A tyrosine sits on one of the helices of FliT, a flagellar protein from Paenibacillus, offering a broad ring to pack against and a hydroxyl for hydrogen bonding. FliT is our target, and the binder is a 63-residue miniprotein built around two helices.

The target: MNEVNPYVSQLVYLTKDIVERLDRVEYEELALFSDKREDIVHKIEALKTHLSSENKLELRNLCQFDQAILSRMNHLKQEAGDWLLRQGTIKVQKSAYQADYAPESMFFDSKK

The starting binder: MSKKAFKKLLKRIAALKADSDDHDDDDDDDDDAKKMLQEMVFIVVDYFEYRLKYIISSLIRLI

All structures and binding changes here are computed, and none is confirmed by measurement. Each mutant is made from the incumbent, the best design so far, and compared with it.

## Positions 17 and 55

Would K17E+I55L make the complex more or less stable? About equally stable, by prediction. Neither this mutant nor the starting binder settles into a reliable position on FliT, so there are no contacts to interpret. The start remains the incumbent.

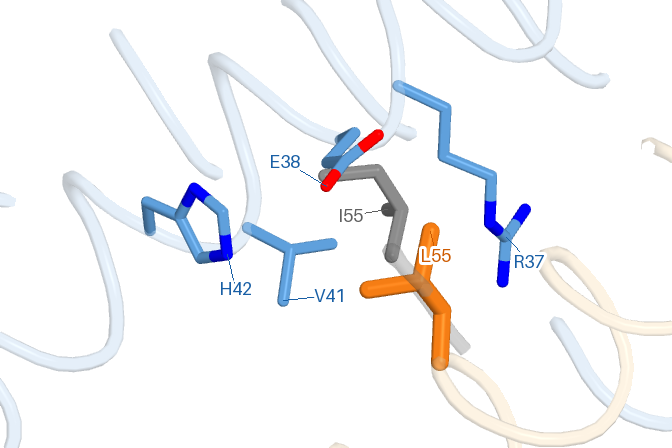
I55L near FliT's Arg37, Glu38 and Val41, with the old side chain gray, the new one orange and target residues blue. Throughout, dashed lines are the polar contacts of just the one model drawn; only those that persist from model to model count as bonds in the text.

## Position 48

Would F48M outcompete the incumbent? Yes, in the model it would. The binder now has a defined pose, with Met48 on its second helix nestled against FliT's Tyr27, Leu30, Ala31 and Met73. A flexible chain may fit this hydrophobic patch better than a rigid ring. F48M carries forward.

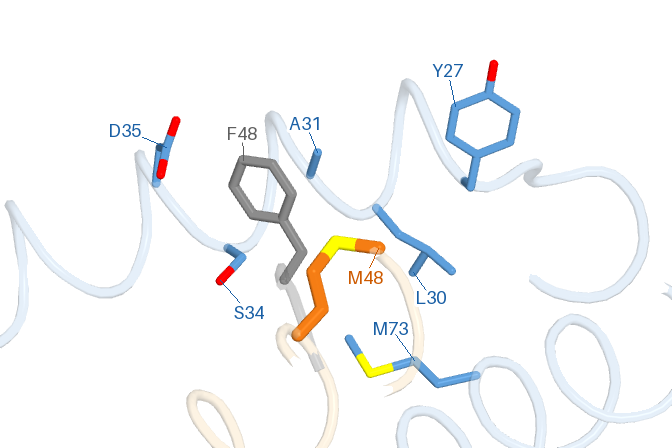
F48M with FliT's Tyr27, Leu30, Ala31 and Met73.

## Positions 7 and 17

Any binding penalty from K7Q+K17E? None is predicted, and no bonus either. On the binder's first helix, position 7 swaps its salt bridge with FliT's Asp35 for a hydrogen bond. Position 17 loses its bridge to FliT's Glu28 and now faces a like charge, but packs and hydrogen-bonds with the target's Tyr27, which may compensate. The incumbent stays.

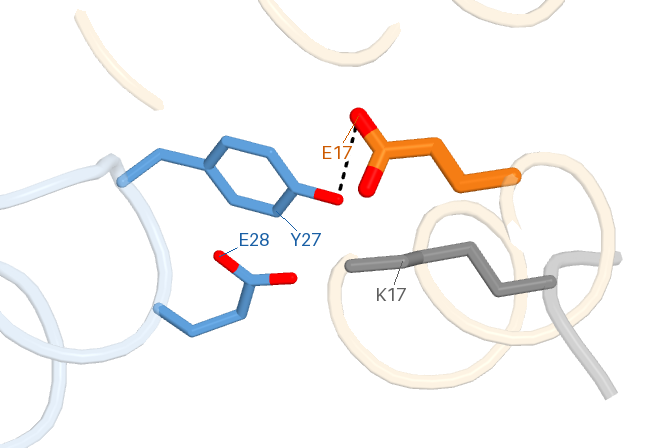
K17E beside FliT's Tyr27 and Glu28.

## Position 56

Would I56T raise or lower binding? Raise it, the prediction says. The binder's Ile56 lies against FliT's Asp66, a greasy group beside a charge. Threonine keeps that contact and hydrogen-bonds to both Asp66 and the target's Arg37, a likely source of the gain. The binder's Leu52 backbone also bonds to Arg37. I56T is adopted.

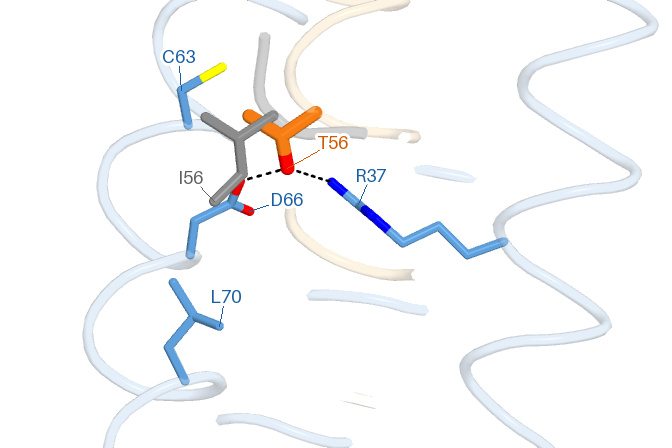
I56T with FliT's Arg37 and Asp66.

## Position 13

Would you keep I13V or drop it? Either way, since computed binding hardly shifts. The binder's Ile13 touches FliT's Tyr27 and the shorter valine loses that contact, which apparently contributes little. Ile13 stays.

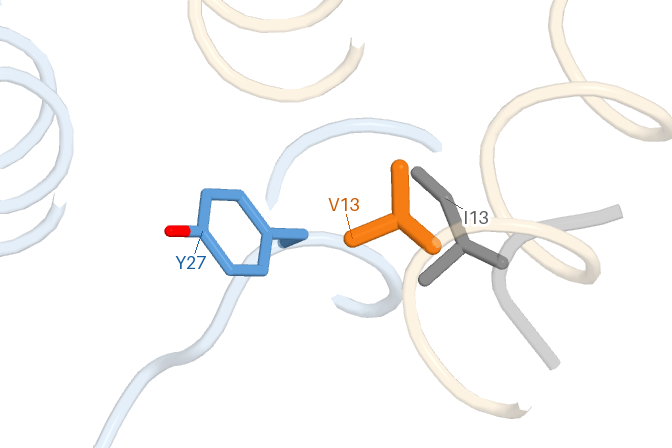
I13V near FliT's Tyr27.

## Positions 35, 55 and 58

Does K35E+I55T+S58V give FliT a stronger partner? No, a predicted equal. The binder's Glu35 moves from FliT's Leu84 to Trp83 and forms a salt bridge with Lys91. Thr55 hydrogen-bonds to the target's Arg37, and Val58 rests on its Val41 and Glu45, which serine only grazes. These attractive contacts bring no net gain, and the incumbent holds.

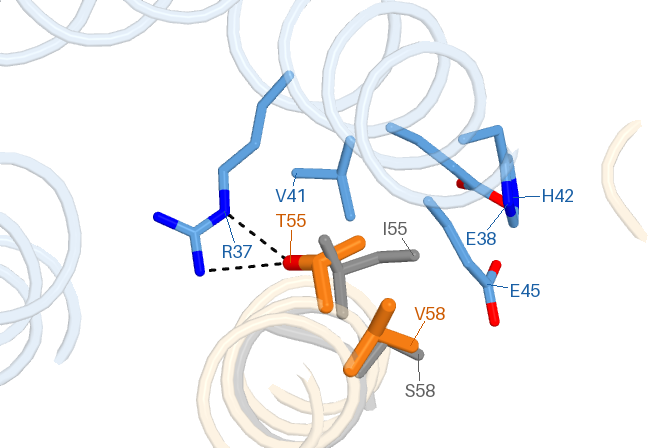
I55T and S58V with FliT's Arg37, Glu38, Val41 and Glu45.

## Positions 3, 31 and 55

With K3M+D31Q+I55T, would the complex be more or less stable? More stable, as modelled. The binder's Thr55 again turns packing against FliT's Arg37 into a hydrogen bond. Met3 gives up a salt bridge with the target's Glu38, while Gln31, like the aspartate before it, only brushes the area around FliT's Trp83. I55T also appears in the previous, neutral mutant, so it cannot claim the credit alone. All three carry forward.

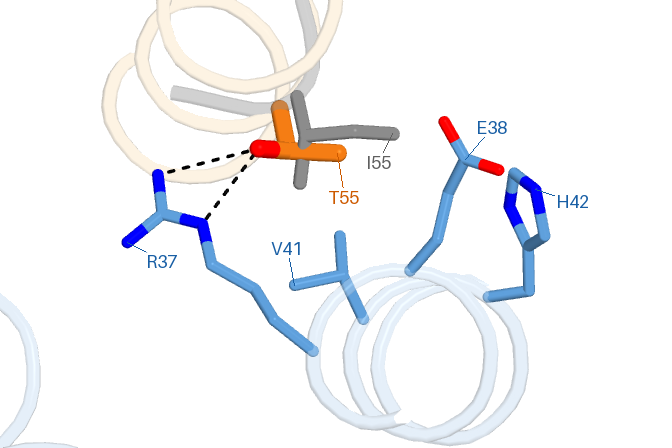
I55T beside FliT's Arg37, Glu38 and Val41.

## Positions 10 and 59

Would L10M+L59I outcompete the incumbent? Yes, it is predicted to. The binder's position 10 keeps FliT's Ala31 but loses Tyr27. Its position 59 keeps the target's Val41 and Leu59 but loses Leu11 and Cys63. The thinner contacts do not explain the gain. Both mutations are adopted.

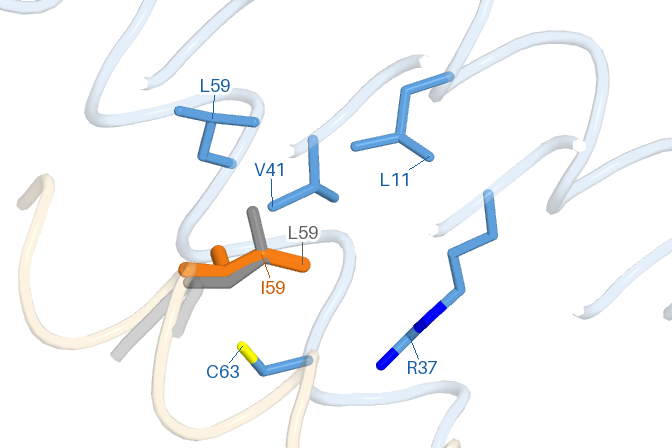
L59I among FliT's Leu11, Val41, Leu59 and Cys63.

## Positions 32 and 46

Any binding penalty from D32A+D46I? Yes, a predicted penalty. The binder's position 32 has no lasting contact in either form, but its Asp46 makes salt bridges with FliT's Lys77 and Lys111. Isoleucine merely leans on Lys77. Lost charge pairing is the likelier cause, though the two mutations are not separated. The pair is discarded.

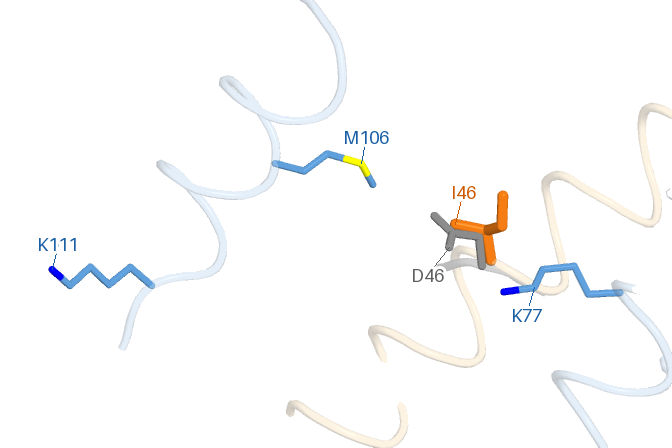
D46I with FliT's Lys77 and Lys111.

## Position 42

Would F42K raise or lower binding? Lower it sharply, according to the model. The binder's Phe42 lies over FliT's Lys77 and Gly81, where the absence of a side chain leaves room for a ring. Lysine loses Gly81 and puts a positive charge beside Lys77, and the whole pose shifts. Both shape and charge probably count against it. Phe42 stays.

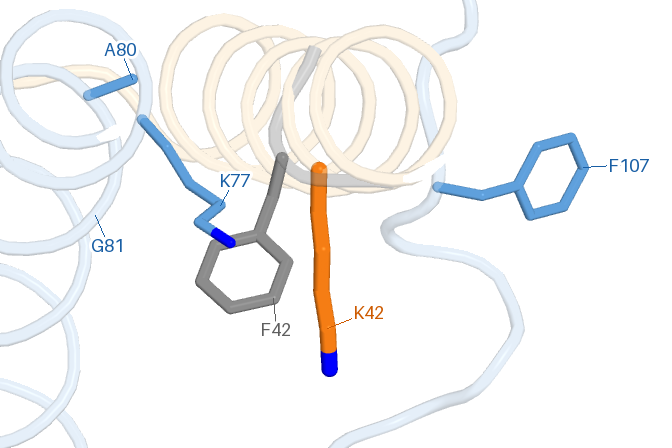
F42K near FliT's Lys77, Ala80 and Gly81.

## Positions 42 and 45

Would you keep F42W+V45E or drop it? Drop it, as predicted binding suffers badly. The binder's Trp42 reaches FliT's Ala80 and Phe108 but leaves Gly81. Glu45 loses valine's contact with the target's Met73 and brings a charge against its Tyr27 and Leu76. An oversized ring, a charge in greasy surroundings, or both could be responsible.

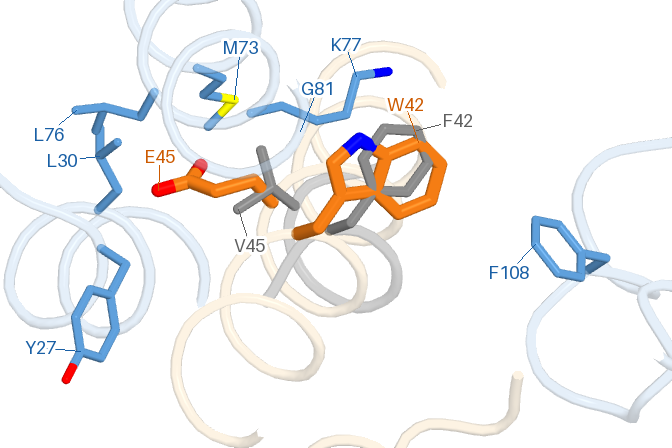
F42W and V45E with FliT's Tyr27, Met73, Leu76, Lys77, Gly81 and Phe108.

## Position 6

Does F6L give FliT a stronger partner? No, a much weaker one by prediction. The binder's Phe6 touches FliT's Ala31, and leucine does not. Contacts from the binder's Glu49 and Arg51 also slip, so the ring may help hold the two helices in place. Phe6 stays.

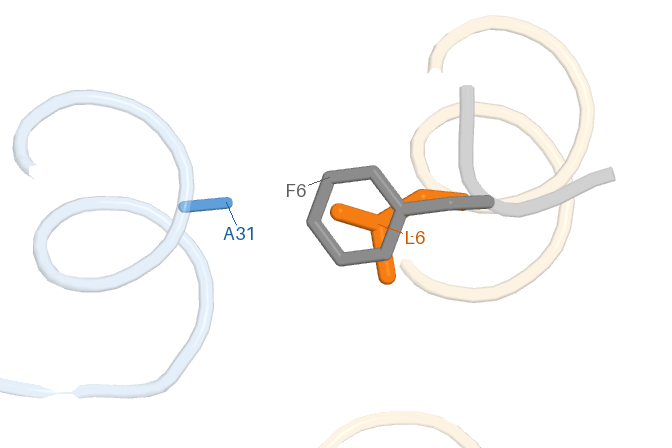
F6L near FliT's Ala31.

## Positions 32 and 48

Would D32G+M48Y leave the complex more or less stable? Far less stable, in the model. The binder's Tyr48 touches FliT's Ala31 and Ser34, abandoning methionine's contacts with Tyr27, Leu30 and Met73. As with the original phenylalanine, a ring seems a poor fit. Gly32 makes no steady contact but could loosen the binder's helix, so the blame may be shared. Neither is kept.

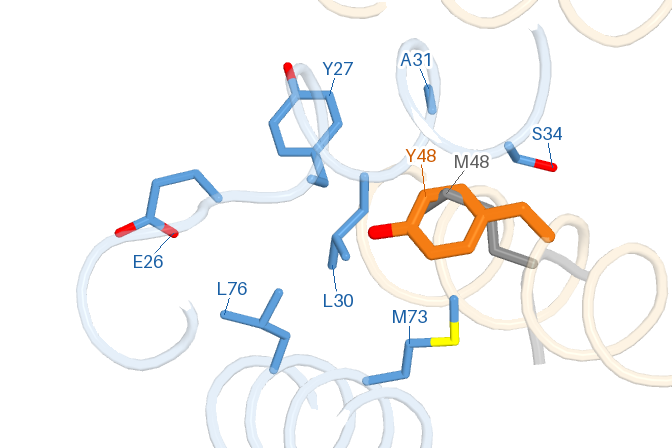
M48Y with FliT's Tyr27, Leu30, Ala31, Ser34 and Met73.

## Position 34

Would K34R outcompete the incumbent? Probably not, as the model has them evenly matched. Either long, positive side chain on the binder can lie against FliT's Trp83. Lys34 stays.

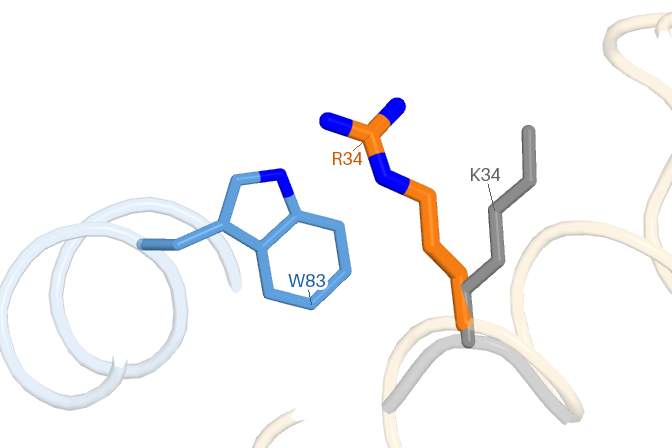
K34R beside FliT's Trp83.

## Positions 7, 35 and 49

Any binding penalty from K7R+K35E+E49M? None, and the prediction is a bonus. The binder's Arg7 forms a salt bridge with FliT's Asp35, which Lys7 no longer holds in the incumbent. Glu35 adds another with the target's Lys91. Met49 gives up glutamate's polar bonds but keeps its packing on FliT's Leu70, Met73, Asn74 and Lys77, a partly greasy stretch that may suit it. Any of the three could contribute, and all carry forward.

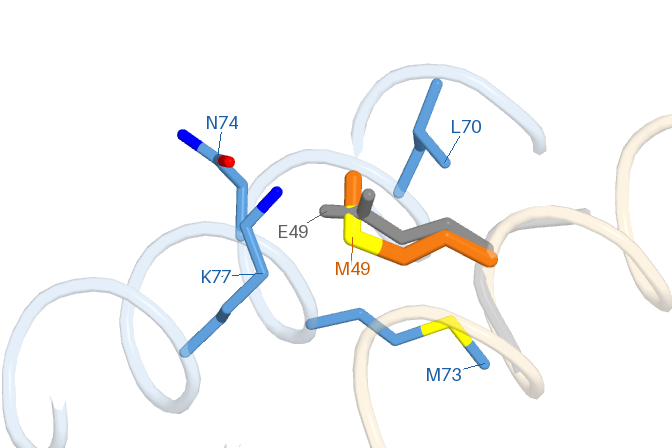
E49M against FliT's Leu70, Met73, Asn74 and Lys77.

## Position 10

Would M10L raise or lower binding? Lower it, and by a large predicted margin. Restoring leucine actually firms up the binder's contact with FliT's Ala31, but its Met49 loses the target's Lys77 and its Leu52 loses Met73. Met10 may therefore act indirectly, by setting how the second helix sits. It stays.

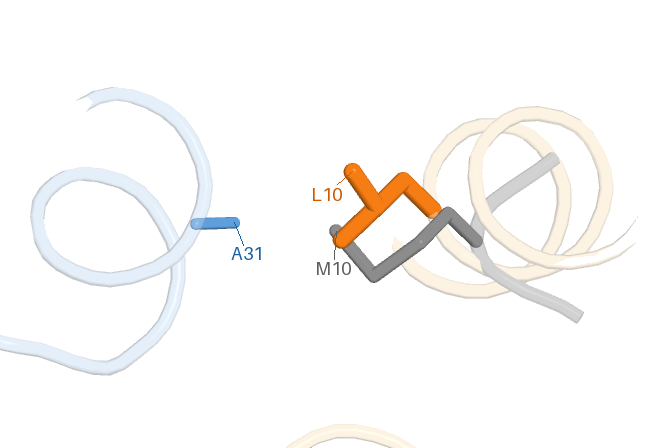
M10L beside FliT's Ala31.

## Positions 1, 41 and 58

Would you keep M1S+V41I+S58V or drop it? Drop it, since computed binding falls. The binder's position 1 stays clear of the target, Ile41 meets FliT's Tyr27 as valine does, and Val58 again packs on the target's Val41 and Glu45. The binder's Arg51 loses packing with FliT's Glu38, but the contacts reveal no clear culprit.

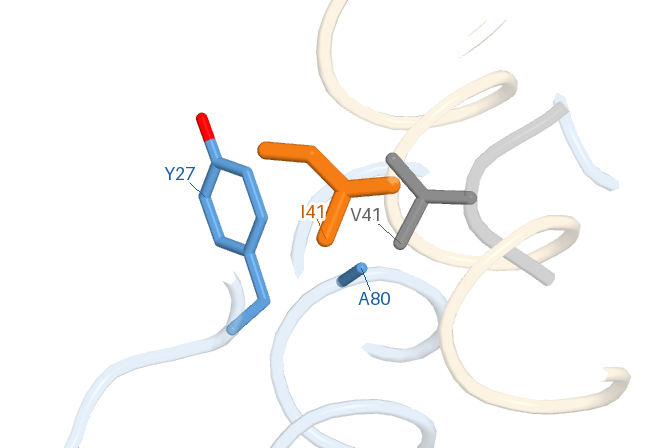
V41I near FliT's Tyr27 and Ala80.

## What FliT wants from a binder

The best design combines K3M+K7R+L10M+D31Q+K35E+F48M+E49M+I55T+I56T+L59I. It has a confidently modelled interface and is predicted to bind far better than the start.

Its sequence: MSMKAFRKLMKRIAALKADSDDHDDDDDDDQDAKEMLQEMVFIVVDYMMYRLKYTTSSIIRLI

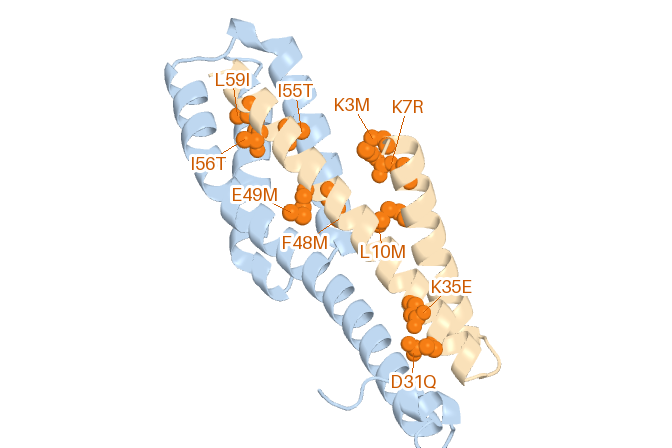
The final complex, with FliT pale blue, the binder pale orange and side chains that differ from the start as orange spheres.

The predictions favor a long binder helix with a hydrophobic middle. Flexible Met48 fills the patch around FliT's Tyr27, Leu30, Ala31 and Met73, flanked by the binder's Val45, Met49 and Leu52, while Phe42 covers the target's Gly81. On the binder's first helix, Phe6 and Met10 matter more than their sparse contacts suggest.

Around that core, the models favor matched polar groups. The binder's Thr56 hydrogen-bonds to FliT's Arg37 and Asp66, and its Asp46 pairs with Lys77. Thr55 at the target's Arg37, Arg7 at its Asp35 and Glu35 at its Lys91 follow the same pattern, though each arrives only as part of a group.

On the binder, the predictions argue against lysine at 42, leucine at 6 or 10, and aromatic rings at 48. Less directly, they discourage tryptophan at 42, a charge at 45 and losing the acid at 46. Positions 13 and 34 tolerate the conservative swaps tried, and an added contact does not by itself mean better predicted binding.